# Tuning a nanobody against a bacterial cysteine methyltransferase

The target is a bacterial cysteine methyltransferase, possibly just one domain of it. The site is a group of helices and a neighboring loop, mixing hydrophobic and charged side chains.

Target sequence: MSFFKEVYRVVKKIPKGKVLSYGQVAAMLGNPRAARQVGWALNGLQKSEKGMTETPWWRVVNKVGYLSIRGDDPTVKFLQRELLEKEGIKVSEEMVVDMDVYGWRQ

Starting nanobody: QVQLQESGGGLVQAGGSLRLSCAGSGRLSSYDNLAWFRQAPGKEREFVSSIHGDFDVSVYRDSVKGRFTIARDNAANAVYLQMNSLKPEDTAVYYCAANNLFSSEFYWGQGTQVTVSS

Modelled complex:
């Protein structure tokens, strides 16, 4: 299975109302140094009938909780905030999630 | 690819309303994400609102939440921005935009001027 598909499998395990960092996802795959490659995998999600809605990419944040999904799309962080808030996760005005409160301990 | 054209801007008194329209030369339903941005003189272009079909959500910058409503009408091949309770701070050129999520290709309209007088 490709690294990207392994990332998607791990990300699908993140429960509603919880988040992981890119580094935490990479560590779950046995490669804790691959945080950047996790970001590439999430940016590479293909639009399928349900791929963008069934892989909860919005539950992945950086290590300090900042909404940092990369790309040239200026709307993504506002969408991510909306999706997190609909799950009951508070997002600050600085686009930061409290990792002590919402971080998934698995 | 799509060409976008905004209309409906103008001069309005504070507290008034305007409805902006954005028409596409191609099918707007081919783009999951439709958005409005605005730019005041001497300032950077800023996000106003977006509608995301795959998630069935509409998103707003905090300063316009409750006053502005974005709506998509695929039959009319258009996206709208209903702007109520307008304030002088809303004065800007408003731009329509279309893309698909995580795409680097963002298609922009030409802009329509909204001027809110006190």
């Amino acid at each position: 299975m490709s690294f990207f598909k392994e990332v998607y499998r791990v990300v699908k395990k993140i429960p509603k109302g919880k988040v992981l960092s890119y580094g935490q996802v990479a560590a779950m795959l046995g490669n804790p140094r691959a945080a950047r490659q996790v970001g590439w995998a999430l940016n590479g999600l293909q639009k399928s009938e349900k791929g963008m809605t069934e892989t909860p990419w919005w539950r992945v944040v950086n290590k300090v909780g900042y909404l940092s999904i990369r790309g040239d799309d200026p709307t993504v962080k506002f969408l991510q905030r909306e999706l997190l808030e609909k799950e009951g996760i508070k997002v600050s005005e600085e686009m930061v999630v409290d990792m002590d409160v919402y971080g998934w301990r698995q | 690819q799509v060409q976008l054209q905004e209309s409906g801007g103008g001069l309005v008194q504070a507290g008034g309303s305007l409805r902006l329209s954005c028409a596409g030369s191609g099918r707007l339903s081919s783009y999951d994400n439709l958005a409005w941005f605005r730019q005041a003189p001497g300032k950077e272009r800023e996000f106003v609102s977006s509608i995301h079909g795959d998630f069935d959500v509409s998103v707003y910058r905090d300063s316009v939440k409750g006053r502005f409503t974005i709506a998509r009408d695929n039959a009319a091949n258009a996206v709208y921005l209903q702007m109520n309770s307008l304030k002088p701070e809303d004065t800007a050129v408003y731009y329509c935009a279309a893309n698909n999520l995580f795409s680097s290709e963002f298609y922009w309209g030409q802009g329509t001027q909204v001027t809110v007088s006190s």

Numbering runs sequentially along each chain, without an antibody scheme. Every structure and outcome here comes from computer prediction rather than laboratory measurement.

The nanobody meets the site with its CDR2 and CDR3 loops and part of its framework. Each round tests replacements in the working design, the best version so far.

## H to D at position 52

Can an acid replace this CDR2 histidine? It comes out behind in the prediction. The histidine rests against target L79, which aspartate hardly reaches, and a short, charged group is probably a poor partner for leucine.

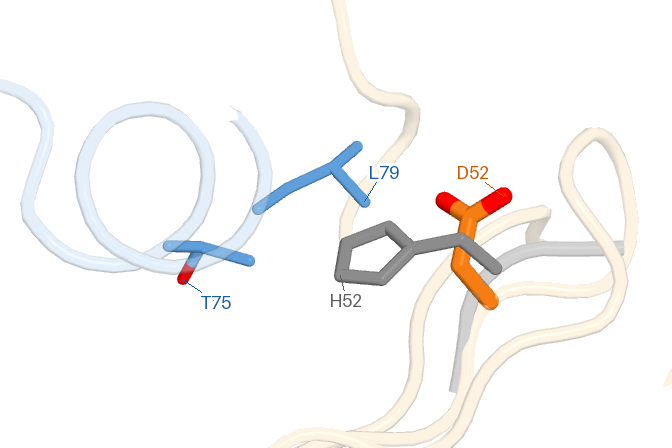
H to D at position 52 near target T75 and L79, with the old side chain gray, the new one orange and target residues blue. The close-ups each come from a single predicted structure, whose polar contacts are dashed; some don't hold up in repeat predictions, and the text doesn't count them.

## H to F at position 52, F to L at position 55

What if CDR2 gains one phenylalanine and gives up another? The prediction is essentially unchanged, so neither replacement stays. Binder F52 adds target T75 to the L79 contact. Binder F55 covers target M52, T53, W57, W58, L79 and L83, but leucine keeps only L79. The two effects may cancel.

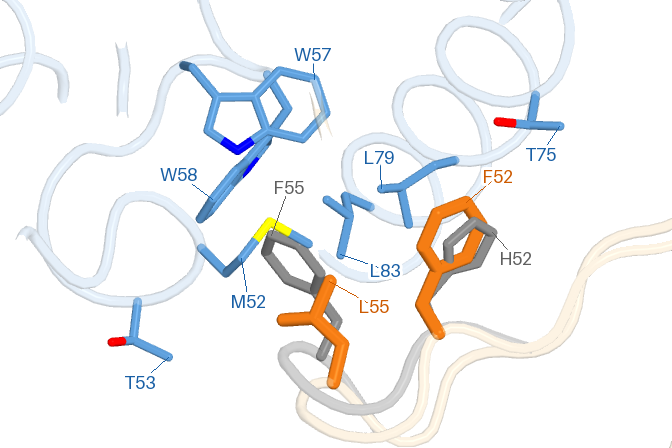
Both replacements, at positions 52 and 55, near target M52, W57, T75 and L79.

## D to W at position 32, F to R at position 55

How do tryptophan in CDR1 and arginine in CDR2 fare? They bring a large predicted loss. Binder D32 has no stable contact to lose, so putting a charge on F55's hydrophobic patch is a plausible cause. The complex is too uncertain to describe the new contacts.

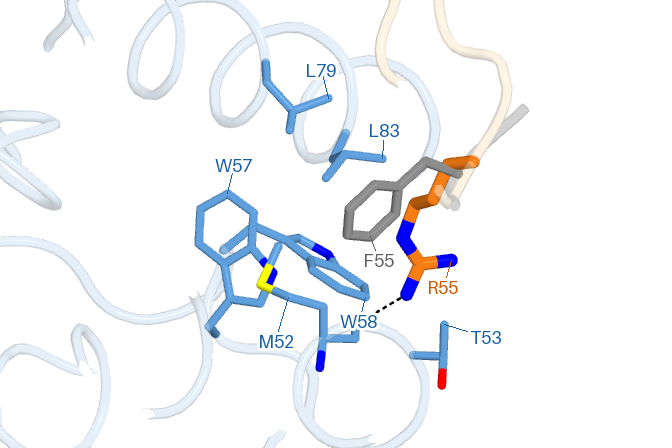
F to R at position 55, with target M52, W57, W58 and L83.

## S to A at position 58

Does this CDR2 hydroxyl matter? Removing it makes no appreciable predicted difference, and serine stays. Both side chains only graze target E82.

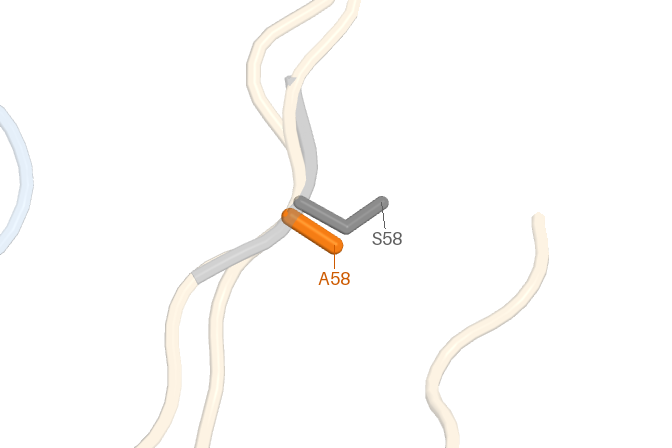
S to A at position 58, with no target residue close enough to draw.

## L to R at position 101

Can CDR3 take a charge here? The prediction comes out level, and leucine stays. Arginine loses target W57 but keeps M52 and L79, perhaps because its long carbon stem can stand in for leucine.

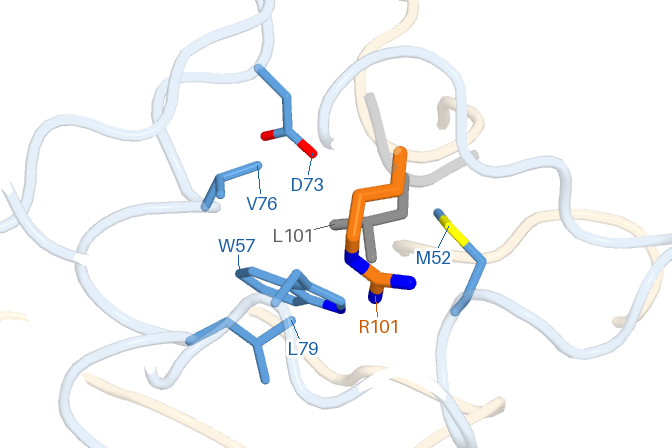
L to R at position 101, near target M52, W57 and L79.

## N to R at position 100, F to W at position 106

What do two larger CDR3 residues do? They come out ahead in the prediction, and both enter the working design. Binder N100 skims target K47 and D73, while arginine finds no lasting partner. At 106, tryptophan keeps target D73 and trades P74 for T75. Binder N33 also gains a hydrogen bond to target T75. The broader ring may help, but neither replacement is tested alone.

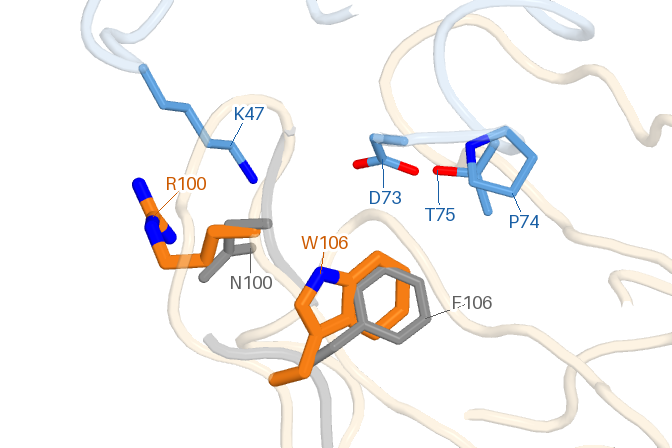
The replacements at positions 100 and 106, with target K47, D73, P74 and T75.

## H to F at position 52, G to T at position 53

How does this phenylalanine fare with a new neighbor? The pair is expected to help, and both carry forward. Binder F52 again spans target T75 and L79, this time with F55 intact. Neither glycine nor threonine holds a contact at 53, though threonine could stiffen the loop, so the credit remains shared.

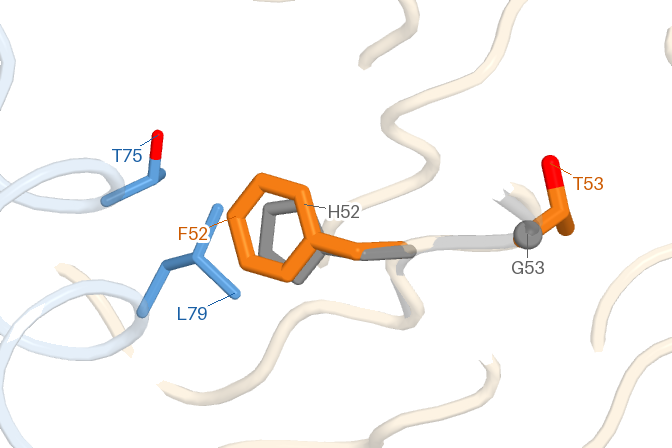
The replacements at positions 52 and 53, near target T75 and L79.

## F to R at position 102

Can arginine replace this CDR3 ring? It is predicted to diminish binding. Binder F102 nestles among target N43, Q46, M52, W57, I69, R70 and V76, with a backbone hydrogen bond to R70. Arginine instead meets target K47 and forms a salt bridge with E49, apparently too little compensation for leaving that pocket.

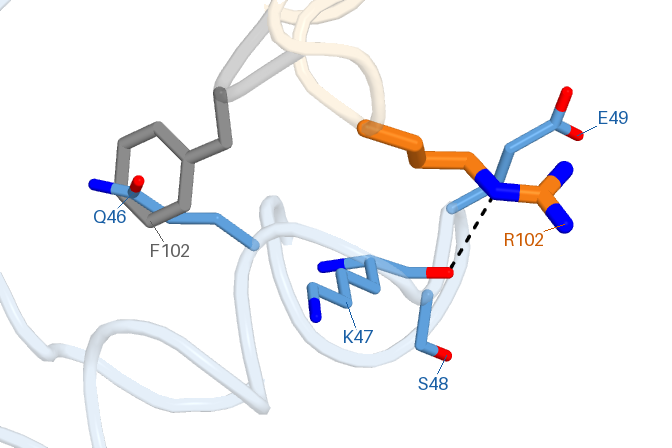
F to R at position 102 near target K47 and E49, with the old binder overlaid on the new pose.

## N to D at position 33, S to N at position 103

What about polar replacements in CDR1 and CDR3? Together they are expected to hurt. Binder D33 preserves the hydrogen bond to target T75 but sits near D73, another negative charge. At 103, asparagine loses serine's backbone hydrogen bond to target Q46. Either could contribute.

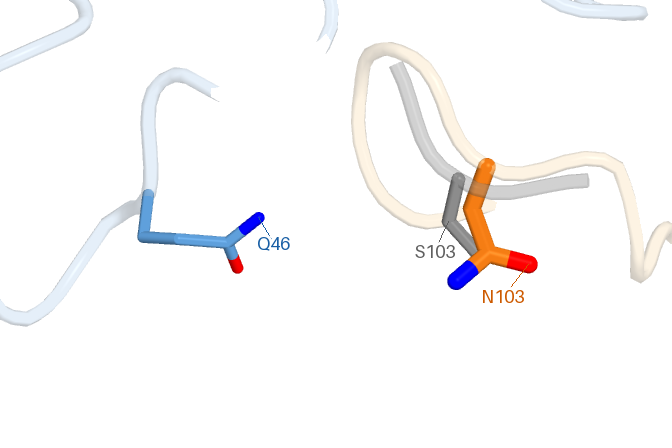
S to N at position 103, beside target Q46.

## F to T at position 55, V to S at position 59

Do small, polar residues suit CDR2? This pair falls far behind in the prediction. Threonine gives up F55's broad patch and just brushes target T53. Binder V59 lies against target F78 and E82, whereas serine keeps F78 and hydrogen bonds to the F78 and L79 backbone. Those bonds seemingly cannot offset the lost packing.

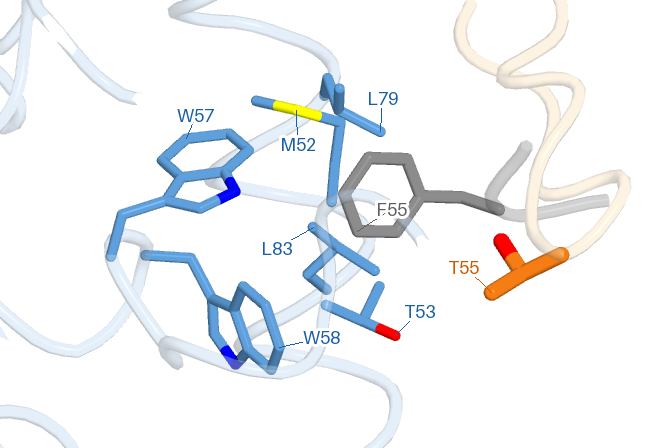
F to T at position 55, near target M52, T53, W57 and W58.

## F to Q at position 102, W to H at position 106

Can CDR3 use more polar residues here? The result is a large predicted loss. Glutamine leaves F102's pocket and hydrogen bonds to the backbone of target Q46 and K47. Histidine loses W106's hold on target T75. Both remove packing, which probably explains the drop.

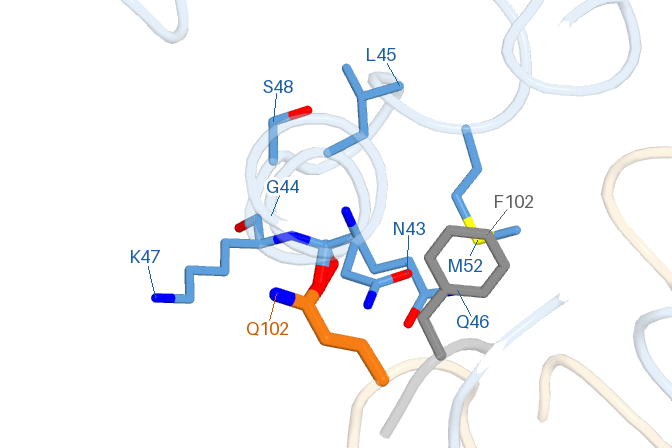
F to Q at position 102, near target Q46, K47 and M52.

## F to M at position 55, F to Y at position 102

What happens with close chemical relatives? They are expected to hurt substantially. Methionine retains much of F55's patch but misses target W57 and W58. Tyrosine abandons F102's pocket for target K47. The pocket may not accept a hydroxyl, though the pairing leaves that unproven.

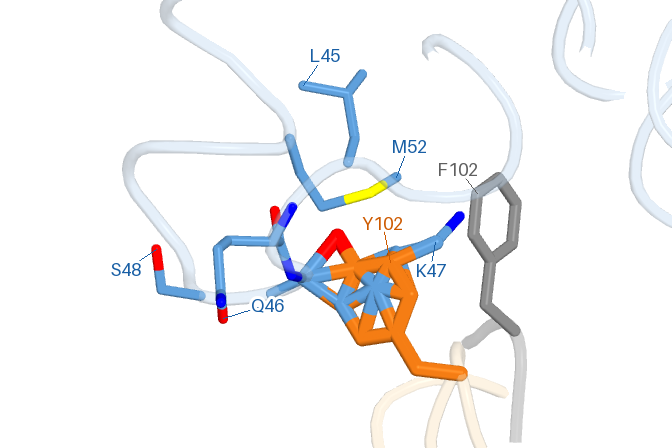
F to Y at position 102 near target Q46, K47 and M52, with the old binder overlaid on the new pose.

## F to S at position 52, R to N at position 100

What if CDR2 takes a serine and CDR3 regains its asparagine? The design comes out behind in the prediction. Serine loses F52's contacts with target T75 and L79. Neither residue at 100 engages the target steadily, making the missing ring the likelier cause.

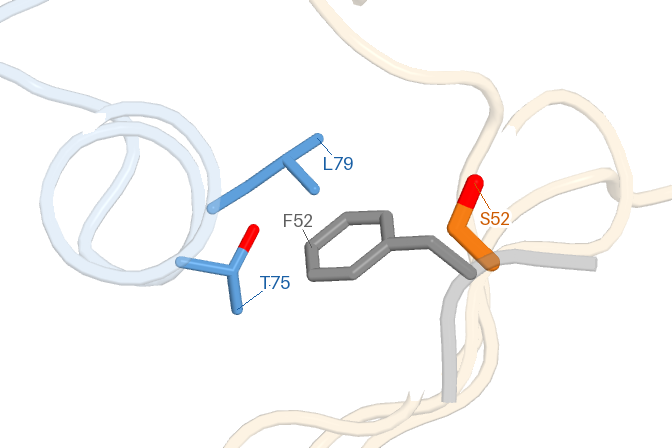
F to S at position 52, near target T75 and L79.

## L to F at position 101

Does CDR3 have room for another ring? The replacement is a predicted loss. Phenylalanine adds target W57 and V76 to leucine's M52 and L79 contacts, but binder F102 loses target N43, I69 and R70. The newcomer seems to crowd its neighbor.

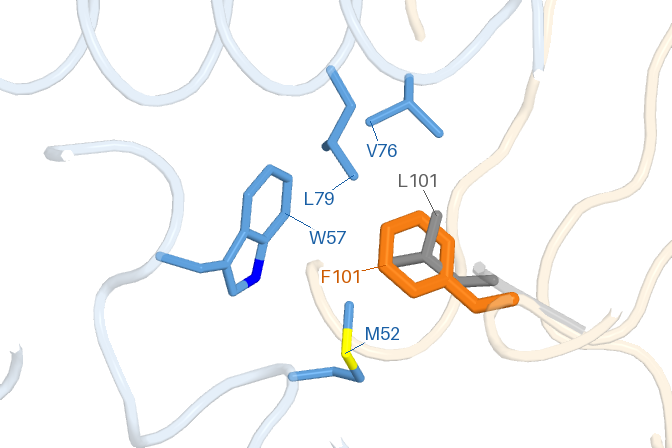
L to F at position 101, with target M52, W57, V76 and L79.

## D to L at position 54

What does exchanging a CDR2 acid for leucine do? It is predicted to boost binding and joins the working design. Aspartate scarcely reaches target T53, while leucine lies against E49 and M52. This plausibly extends the hydrophobic contact and removes a negative charge near an acidic target residue.

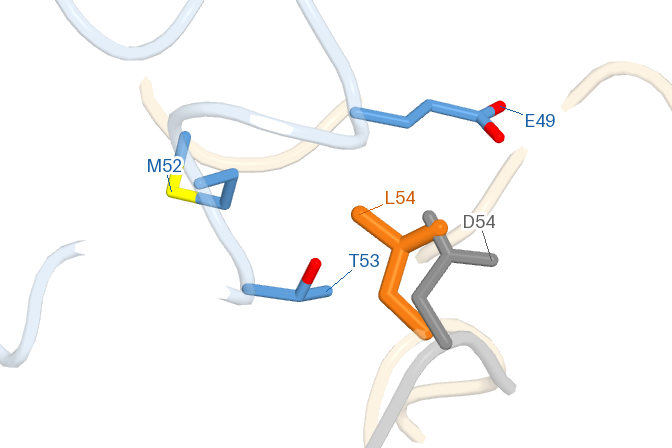
D to L at position 54, near target E49, M52 and T53.

## S to F at position 50

Can a ring replace this CDR2 serine? The prediction shows a large loss. Serine makes only glancing contact with target T75, while phenylalanine presses against T75 and F78. However, framework residues F37 and F47 both lose target T75, suggesting that the added bulk displaces existing packing.

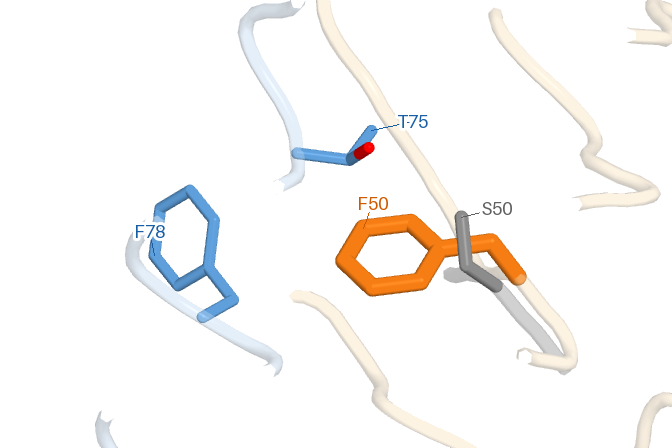
S to F at position 50, beside target T75 and F78.

## F to M at position 55, V to Y at position 57

What if CDR2 carries its ring two positions later? The design comes out far behind in the prediction. Tyrosine expands valine's contact with target E82 to L79, L83 and K86, hydrogen bonding to K86. Methionine keeps only target M52 and L83 from F55's patch, a loss the tyrosine apparently cannot repay.

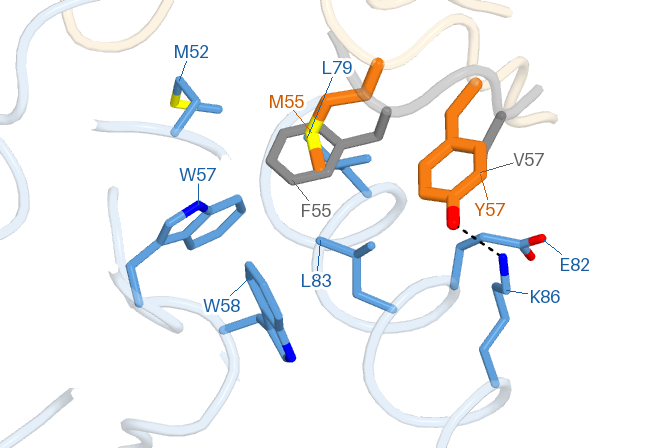
The replacements at positions 55 and 57, with target M52, W57, E82, L83 and K86.

## The resulting design

The best design carries F52, T53, L54, R100 and W106. It comes out far ahead of the start in the prediction, with a confidently modelled interface.

Final nanobody: QVQLQESGGGLVQAGGSLRLSCAGSGRLSSYDNLAWFRQAPGKEREFVSSIFTLFDVSVYRDSVKGRFTIARDNAANAVYLQMNSLKPEDTAVYYCAANRLFSSEWYWGQGTQVTVSS

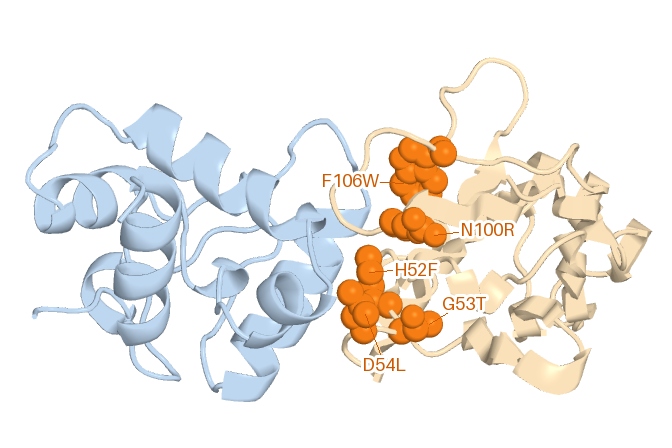
The whole final complex, target pale blue and binder pale orange, with changed side chains as orange spheres.

## What this target wants

The predictions favor phenylalanine at binder positions 55 and 102, one covering target M52, W57, W58, L79 and L83, the other tucked among N43, W57, I69 and V76. Every design replacing F102 falls behind. So does every design replacing F55, except when leucine there accompanies F52.

Around these, the predictions favor leucine at binder 54 against target E49 and M52. Rings at binder 52 and 106 also look useful near target T75, although both arrive with partners. Binder F37, F47 and V59 pack along target P74 to E82, while binder N33 hydrogen bonds to target T75 and binder D62 forms a salt bridge with target R81.

The predictions argue against an acid at binder 52, rings at 50 or 101 that disturb their neighbors, and trading buried aromatic packing for a salt bridge or hydrogen bond.